Researcher: The target is an RNA 2',3'-cyclic phosphodiesterase from Betaproteobacteria, or possibly one domain of it, and the design is a 67-residue minibinder.

Target sequence: MPEAAGRAAATQRLFFALWPDIELAAGLDAVATAAARRFGGRPTRRETLHLTLAFLGDIAISEVPALIDAGRHVVASPFELNIDRLGFWRHNRLLWAGCAPIAGLDRLIAQLQAALAAAGYPLAIRQHSFTPHLTLVRKLPASTPPGEVGGFPLGQLAAWPCSHFRLVESRLTASGSEYTPIAEFPLAA

Starting binder: QQALFRFLFSFTDEQLDKYFHENPDIYREVKRDIRRQMRGGDDDDDEEGDGEEDAVDDYIDSLFFNQ

The predicted pose of the binder on its target:
Amino acid sequence: MPEAAGRAAATQRLFFALWPDIELAAGLDAVATAAARRFGGRPTRRETLHLTLAFLGDIAISEVPALIDAGRHVVASPFELNIDRLGFWRHNRLLWAGCAPIAGLDRLIAQLQAALAAAGYPLAIRQHSFTPHLTLVRKLPASTPPGEVGGFPLGQLAAWPCSHFRLVESRLTASGSEYTPIAEFPLAA
Amino acid sequence: QQALFRFLFSFTDEQLDKYFHENPDIYREVKRDIRRQMRGGDDDDDEEGDGEEDAVDDYIDSLFFNQ
């Protein structure tokens, strides 16, 4: 065991997420690319499109097995997401694709938060259902009219059956974040 | 600081977006606090500039908007 007192232990930046299937990822990538060509900004790379369930921040590598064990304790049923809208958040100039909250996703997040708290990693709990979303384009120009972004065509996207979730490492590079799956966890009825 | 986060956690995503847009000083303060936390909770105000903007936005979104 490395000596931990008074020195930074080696860490990994970790989060739990849902990853879209190849067909949905391709559809979202096409929307992100087209929107970025129309409005500017930096489109999310296809392989990094995801929906975050819980962001853990920088975690000591010695603690990662406990997080994997916490993920294994999550009991939540599979569900389906249908990404059907675009949204724009003005404060951070971010275009996202999403859907209305659904009970299956809310339940998964609640069960994940409970498992993490039981493992010693309590997360802040919001009072309202969060907006299910995937980031498509970042750093949209400040001059971008929100109405034009909201009216941008999304098209018909593939349904997203969610049958597992991931623990993922985020590593910042010169070209943005690189994501490496650490573990996968099935959803079970 | 904890009272501020508790207040912010009471918002819906749309309310929070509006609040940060209308209160950019508060958004900037939150970003500074998150950057500090990302370095292991060190109180040292060791600013490095904007090179980590995506990581800070991701962390803020995960706390409030769940990206």

What is the site like?

Modeller: It spans strands and loops, mixing aromatic target residues such as Phe55, Trp89 and His91 with basic ones such as Arg13, Arg42, Arg126 and Arg138. Nothing here is measured: all structures and effects on binding are computed.

Researcher: Does Asp13Thr render the binder less effective at binding the target?

Modeller: Yes, it is predicted to be less effective. In the binder's second helix, Asp13 rests on the target's Trp89, forms a salt bridge with Arg126 and hydrogen-bonds to Thr131. Threonine lacks the charge for that bridge, and the variant has no reliable pose.

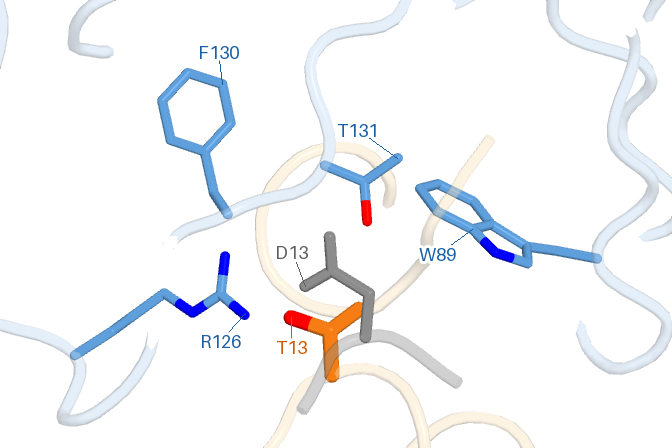
Asp13Thr overlaid on the earlier pose near Trp89, Arg126 and Thr131, with the old side chain gray, the new one orange and target residues blue. Throughout, dashed lines are the polar contacts of just the one model drawn; some don't hold up in repeat predictions, and the text doesn't count them.

Researcher: Suppose Asp13Leu were introduced. What would happen to binding?

Modeller: It would probably weaken. Leucine touches the target's Arg126 but offers neither charge nor side-chain hydrogen bonds. The pose shifts, and binder Asp17 loses its contact with target Trp89. Both replacements suggest that the carboxylate matters, so we keep Asp13.

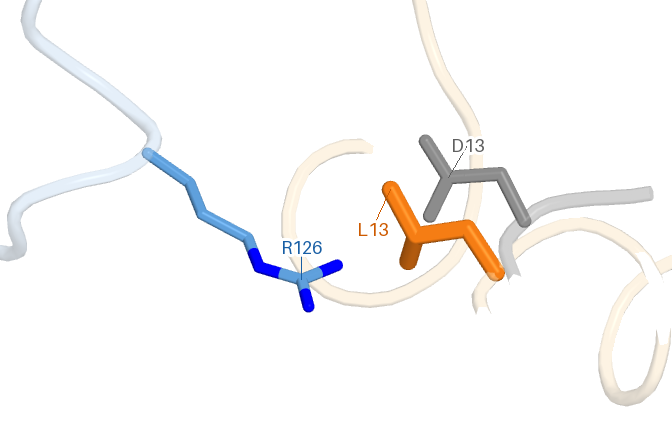
Asp13Leu beside target Arg126, with the old binder overlaid on the new pose.

Researcher: If we make Asp17Gly and Phe65Trp, do we lose affinity?

Modeller: Yes, predicted affinity falls sharply, with no dependable pose. Binder Asp17, in the second helix, hydrogen-bonds to the target's Arg90 and His91, while Phe65, in the binder's tail, lies against target Trp89 and His91. Glycine removes a side chain and tryptophan adds bulk; either could be responsible.

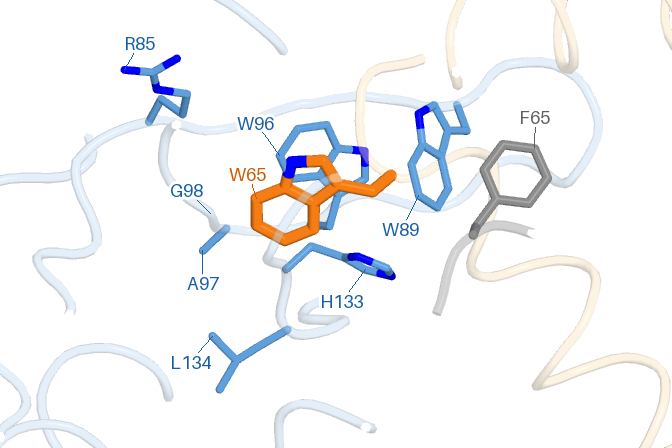
Phe65Trp overlaid on the earlier pose near target Trp89, Trp96 and His133.

Researcher: Would Phe20Tyr with Phe65Tyr hurt the binder's grip?

Modeller: Yes, modelled binding weakens greatly and the pose becomes uncertain. Both phenylalanines contact the target's His91, Phe20 doing so from the second helix. An added hydroxyl may fit poorly at either position, but the pair cannot tell us which.

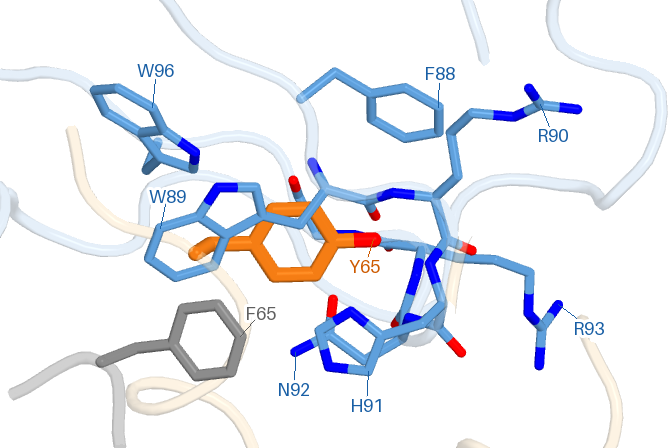
Phe65Tyr overlaid on the earlier pose near target Trp89, His91 and Trp96.

Researcher: After Ser10His, does the binder attach better than before?

Modeller: No, it is expected to attach about as before. Ser10, in the first helix, makes a backbone hydrogen bond with the target's His128, whereas histidine only grazes that residue. The bond seems dispensable, but without a gain we keep serine.

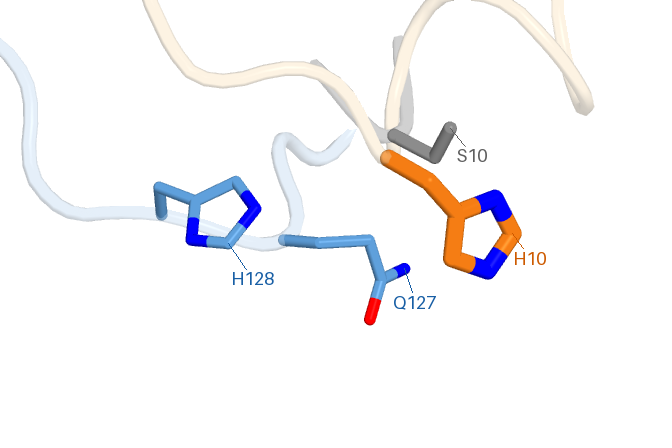
Ser10His beside target Gln127 and His128.

Researcher: Does Phe64Met make the binder less effective?

Modeller: Yes, according to the prediction. This fourth-helix position keeps its backbone hydrogen bond to the target's Arg126, but the pose moves, and binder Phe9 and Ser62 leave target Ala124 and Phe55, respectively. The rigid ring may help seat the binder.

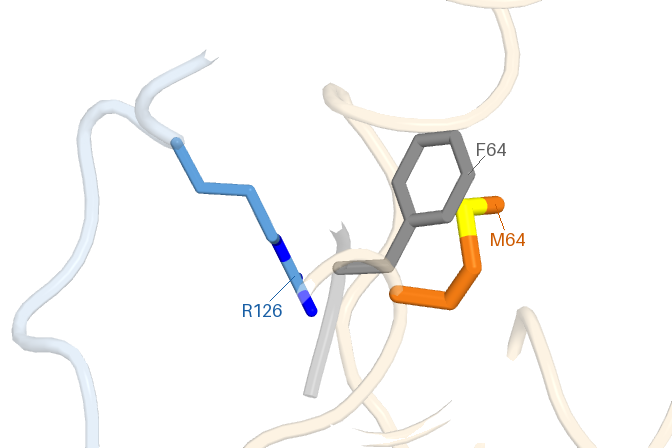
Phe64Met beside target Arg126.

Researcher: Suppose we introduce Asp17Glu. What happens?

Modeller: Probably little change at all. Glutamate still contacts the target's Trp89 and bonds to the backbone of Arg90 and His91, though the further hydrogen bond to His91 goes. A longer acid seems tolerable, but Asp17 stays.

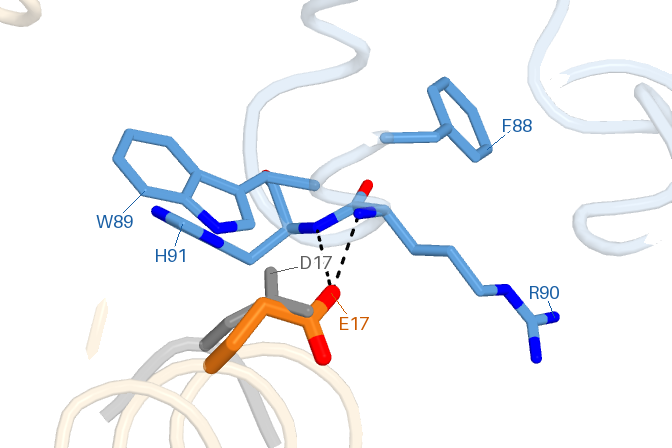
Asp17Glu beside target Trp89, Arg90 and His91.

Researcher: If we make Phe11Glu, do we lose affinity?

Modeller: No, predicted affinity is kept. Phe11, in a binder loop, only brushes the target's Arg126 and His128. Glutamate gains a backbone hydrogen bond with His128, while binder Asp13 and Asn66 each lose a hydrogen bond. These may cancel out, and the edit is not adopted.

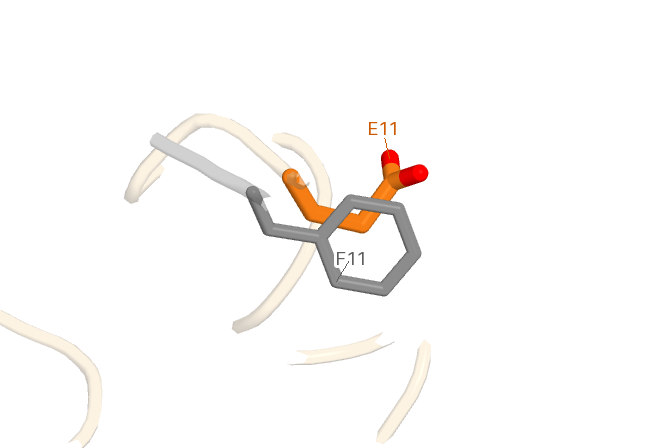
Phe11Glu, with no target residue close enough to be drawn.

Researcher: Would Asp57His with Leu63Phe hurt the grip?

Modeller: No, computed binding holds steady. These fourth-helix residues start with only marginal contact, Asp57 with the target's Arg138 and Leu63 with Arg126. Neither replacement engages the target consistently, so little seems lost or gained. The working design is still the starting one.

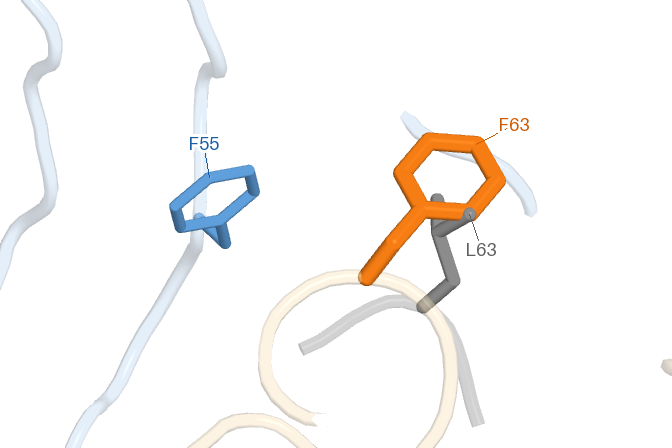
Leu63Phe near target Phe55.

Researcher: After Phe65Ala, does the binder attach better?

Modeller: No, it is predicted to attach far less well, with no trustworthy pose. A methyl group cannot replace the ring lying against the target's Trp89 and His91. This single edit suggests that Phe65 is an anchor, consistent with the earlier tryptophan and tyrosine pairs.

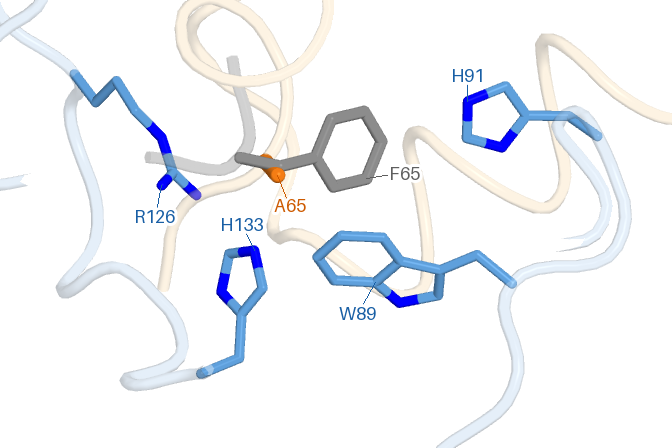
Phe65Ala overlaid on the earlier pose near target Trp89, His91 and His133.

Researcher: Do Ser10Asp and Thr12Met together make the binder less effective?

Modeller: Yes, much less in the model, which cannot place it with confidence. Binder Ser10 and loop residue Thr12 both contact the target's His128. Position 10 tolerated histidine, but that does not clear aspartate, so either the new charge or the longer methionine could be at fault.

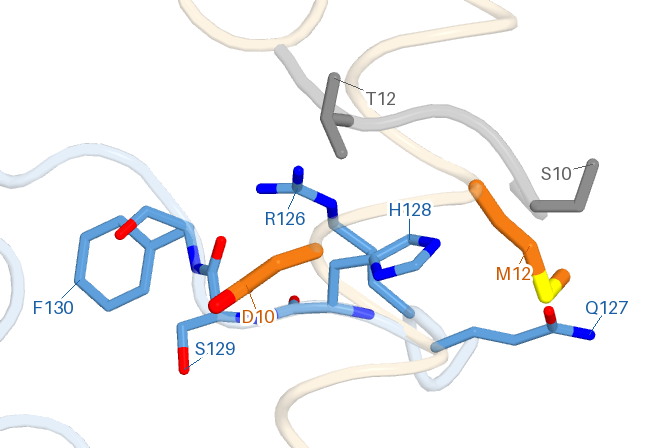
Ser10Asp and Thr12Met overlaid on the earlier pose near target Arg126, His128 and Phe130.

Researcher: Suppose Phe20Asn were introduced. What would happen?

Modeller: Binding would probably weaken a great deal, and no clear pose emerges. A small polar amide replaces the ring resting on the target's His91. That residue appears to need a broad nonpolar partner, so Phe20 remains.

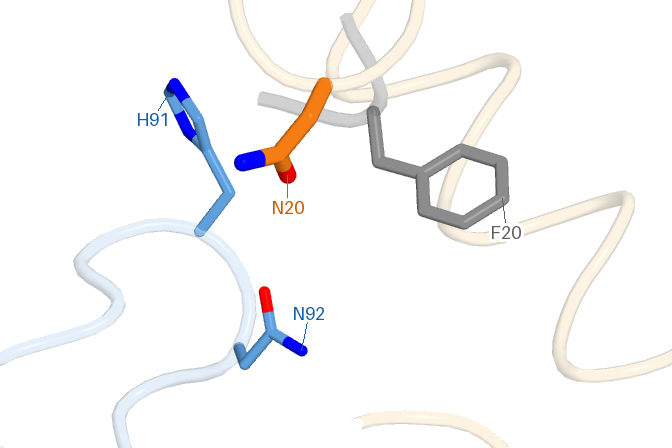
Phe20Asn near target His91 and Asn92.

Researcher: If we make Asp61Ser, do we lose affinity?

Modeller: No, we are predicted to gain it. Asp61, in the fourth helix, hardly reaches the target's Asn92 and Leu94, whereas serine settles against Trp89. A small neutral group may suit that aromatic surface better, even though binder Asp13 and Asn66 each give up a hydrogen bond. This becomes the working design.

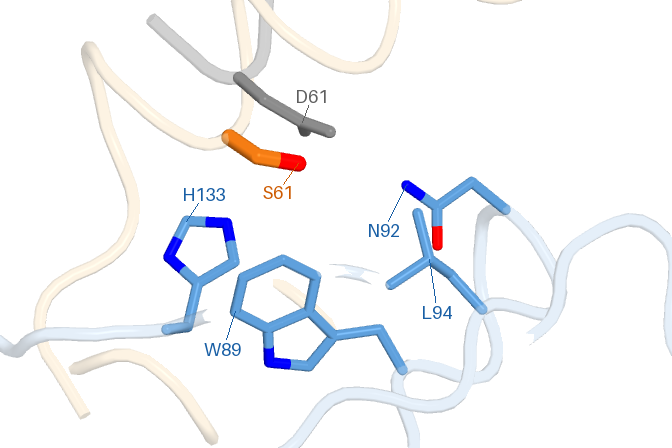
Asp61Ser among target Trp89, Asn92, Leu94 and His133.

Researcher: Would the Asp17Asn variant hurt the grip?

Modeller: Yes, it is expected to weaken binding. Asparagine preserves the hydrogen bonds to the target's Arg90 and His91, but loses the charge and the packing against Arg90. Since glutamate was tolerated, negative charge probably matters here, and Asp17 stays.

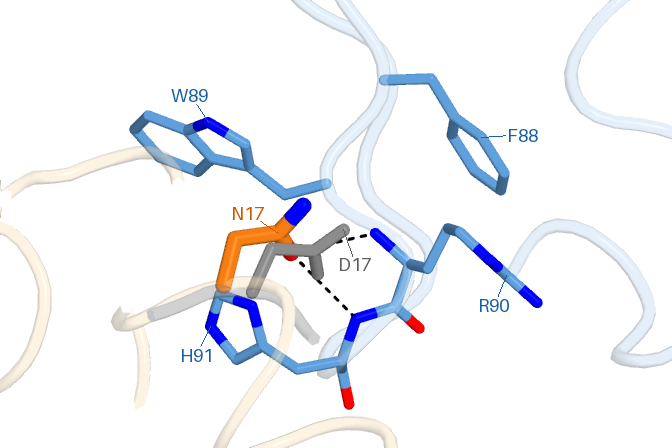
Asp17Asn beside target Trp89, Arg90 and His91.

Researcher: After Met38Arg and Asp50Glu, does the binder attach better?

Modeller: No, it attaches less well in the prediction. Met38, in the third helix, lies against the target's Arg13 and shares a backbone hydrogen bond with target Asp58; arginine keeps no lasting contact. In the fourth helix, position 50 swaps a salt bridge with target Lys139 for one with Arg42. Repulsion from Arg13 is plausible, but neither edit is isolated, and both are dropped.

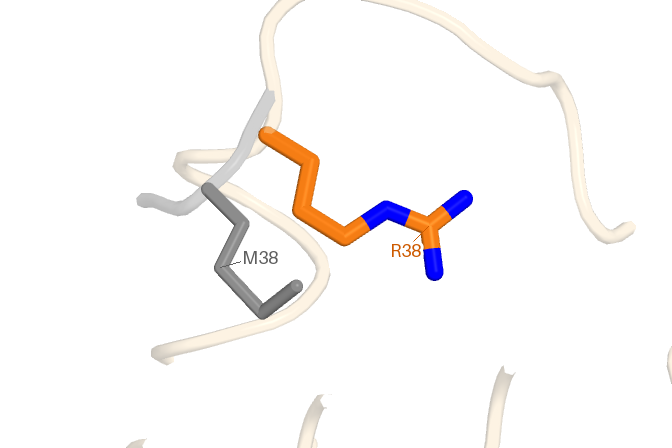
Met38Arg with the old binder overlaid on the new pose and no target residue close enough to be drawn.

Researcher: Do Asp57Glu and Tyr59Glu render the binder less effective?

Modeller: No, more effective, as modelled. Both are in the fourth helix. Asp57 only skims the target's Asn92, while the longer glutamate forms a salt bridge with Lys139. Glu59 keeps tyrosine's contact with target Phe55 and adds a bridge to Arg13, which loses its bridge to binder Glu52 but also an unfavorable neighbor, binder Arg39. The edits share the credit and join the working design.

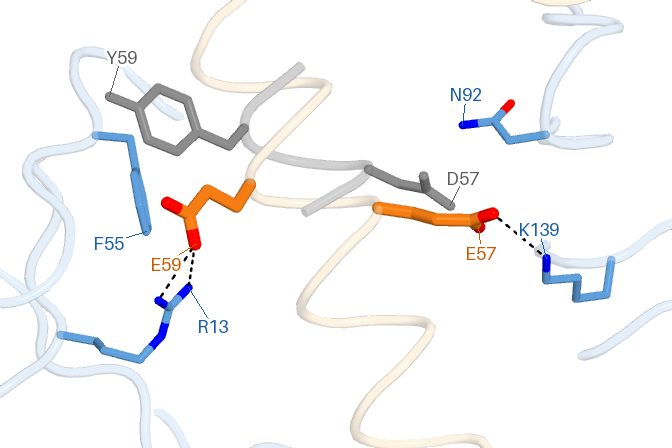
Tyr59Glu and Asp57Glu near target Arg13, Phe55 and Lys139.

Researcher: Suppose we introduce Asp13Asn and Asp17Asn. What happens?

Modeller: Binding would probably weaken sharply. Binder Asn13 hydrogen-bonds to the target's Arg126 and Thr131 but forfeits the salt bridge. Asn17 loses its bond to the backbone of target His91, and binder Glu57 loses its bridge to Lys139. Neutral amides seem poor substitutes, so both aspartates stay.

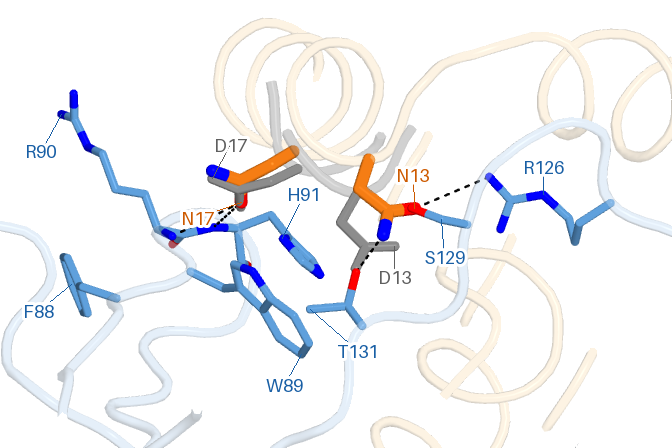
Asp17Asn and Asp13Asn near target Arg90, His91, Arg126 and Thr131.

Researcher: If we make Phe9Arg, do we lose affinity?

Modeller: No, computed affinity rises, and the edit is kept. In the first helix, arginine rests on the target's Ala124 just as phenylalanine did, so the local contact does not explain the gain. It may come from elsewhere: binder Asp13 and Glu14 now contact target Trp89, and binder Asn66 forms a backbone hydrogen bond with Thr131.

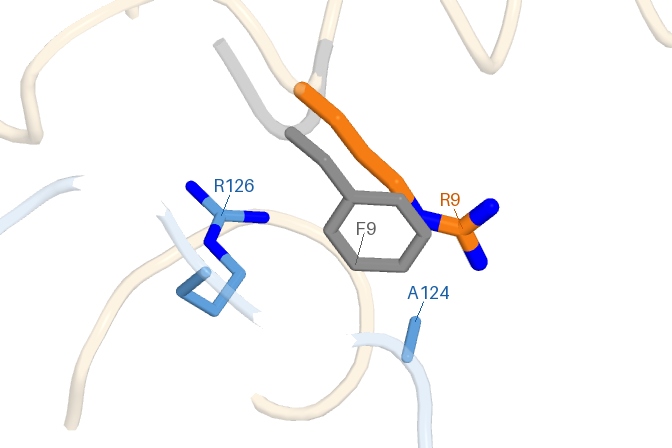
Phe9Arg near target Ala124 and Arg126.

Researcher: Which design is best overall?

Modeller: The one carrying Phe9Arg, Asp57Glu, Tyr59Glu and Asp61Ser. It is predicted to bind far better than the start, with a confidently modelled interface.

Final binder: QQALFRFLRSFTDEQLDKYFHENPDIYREVKRDIRRQMRGGDDDDDEEGDGEEDAVEDEISSLFFNQ

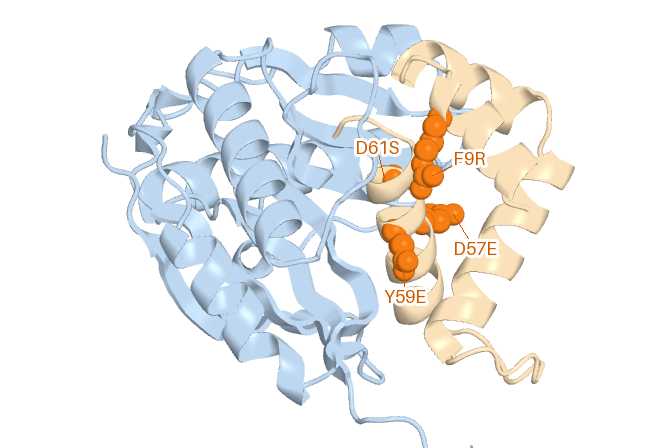
The final complex, with the target pale blue, the binder pale orange and side chains that differ from the start as orange spheres.

Researcher: What does this target want from a binder?

Modeller: The predictions favor phenylalanines at binder positions 20 and 65, against the target's His91 and, for Phe65, Trp89, with another at 64. They favor acids at binder positions 13 and 17, although Asp13's bridge to target Arg126 is not seen in the final complex. Small, neutral serine suits position 61, and arginine suits position 9.

They also favor an acidic fourth helix facing the target's basic residues: binder Glu53 and Glu57 pair with Lys139, Asp54 with Arg42 and Arg138, Asp58 with Arg138, and Glu59 with Arg13. Not every such bridge has its own variant to support it.

Avoid shrinking the rings at binder positions 20 and 65 or neutralizing the acids at 13 and 17, even when hydrogen bonds survive. On the weaker evidence of paired edits, be wary of enlarging those rings or placing positive charge near the target's Arg13.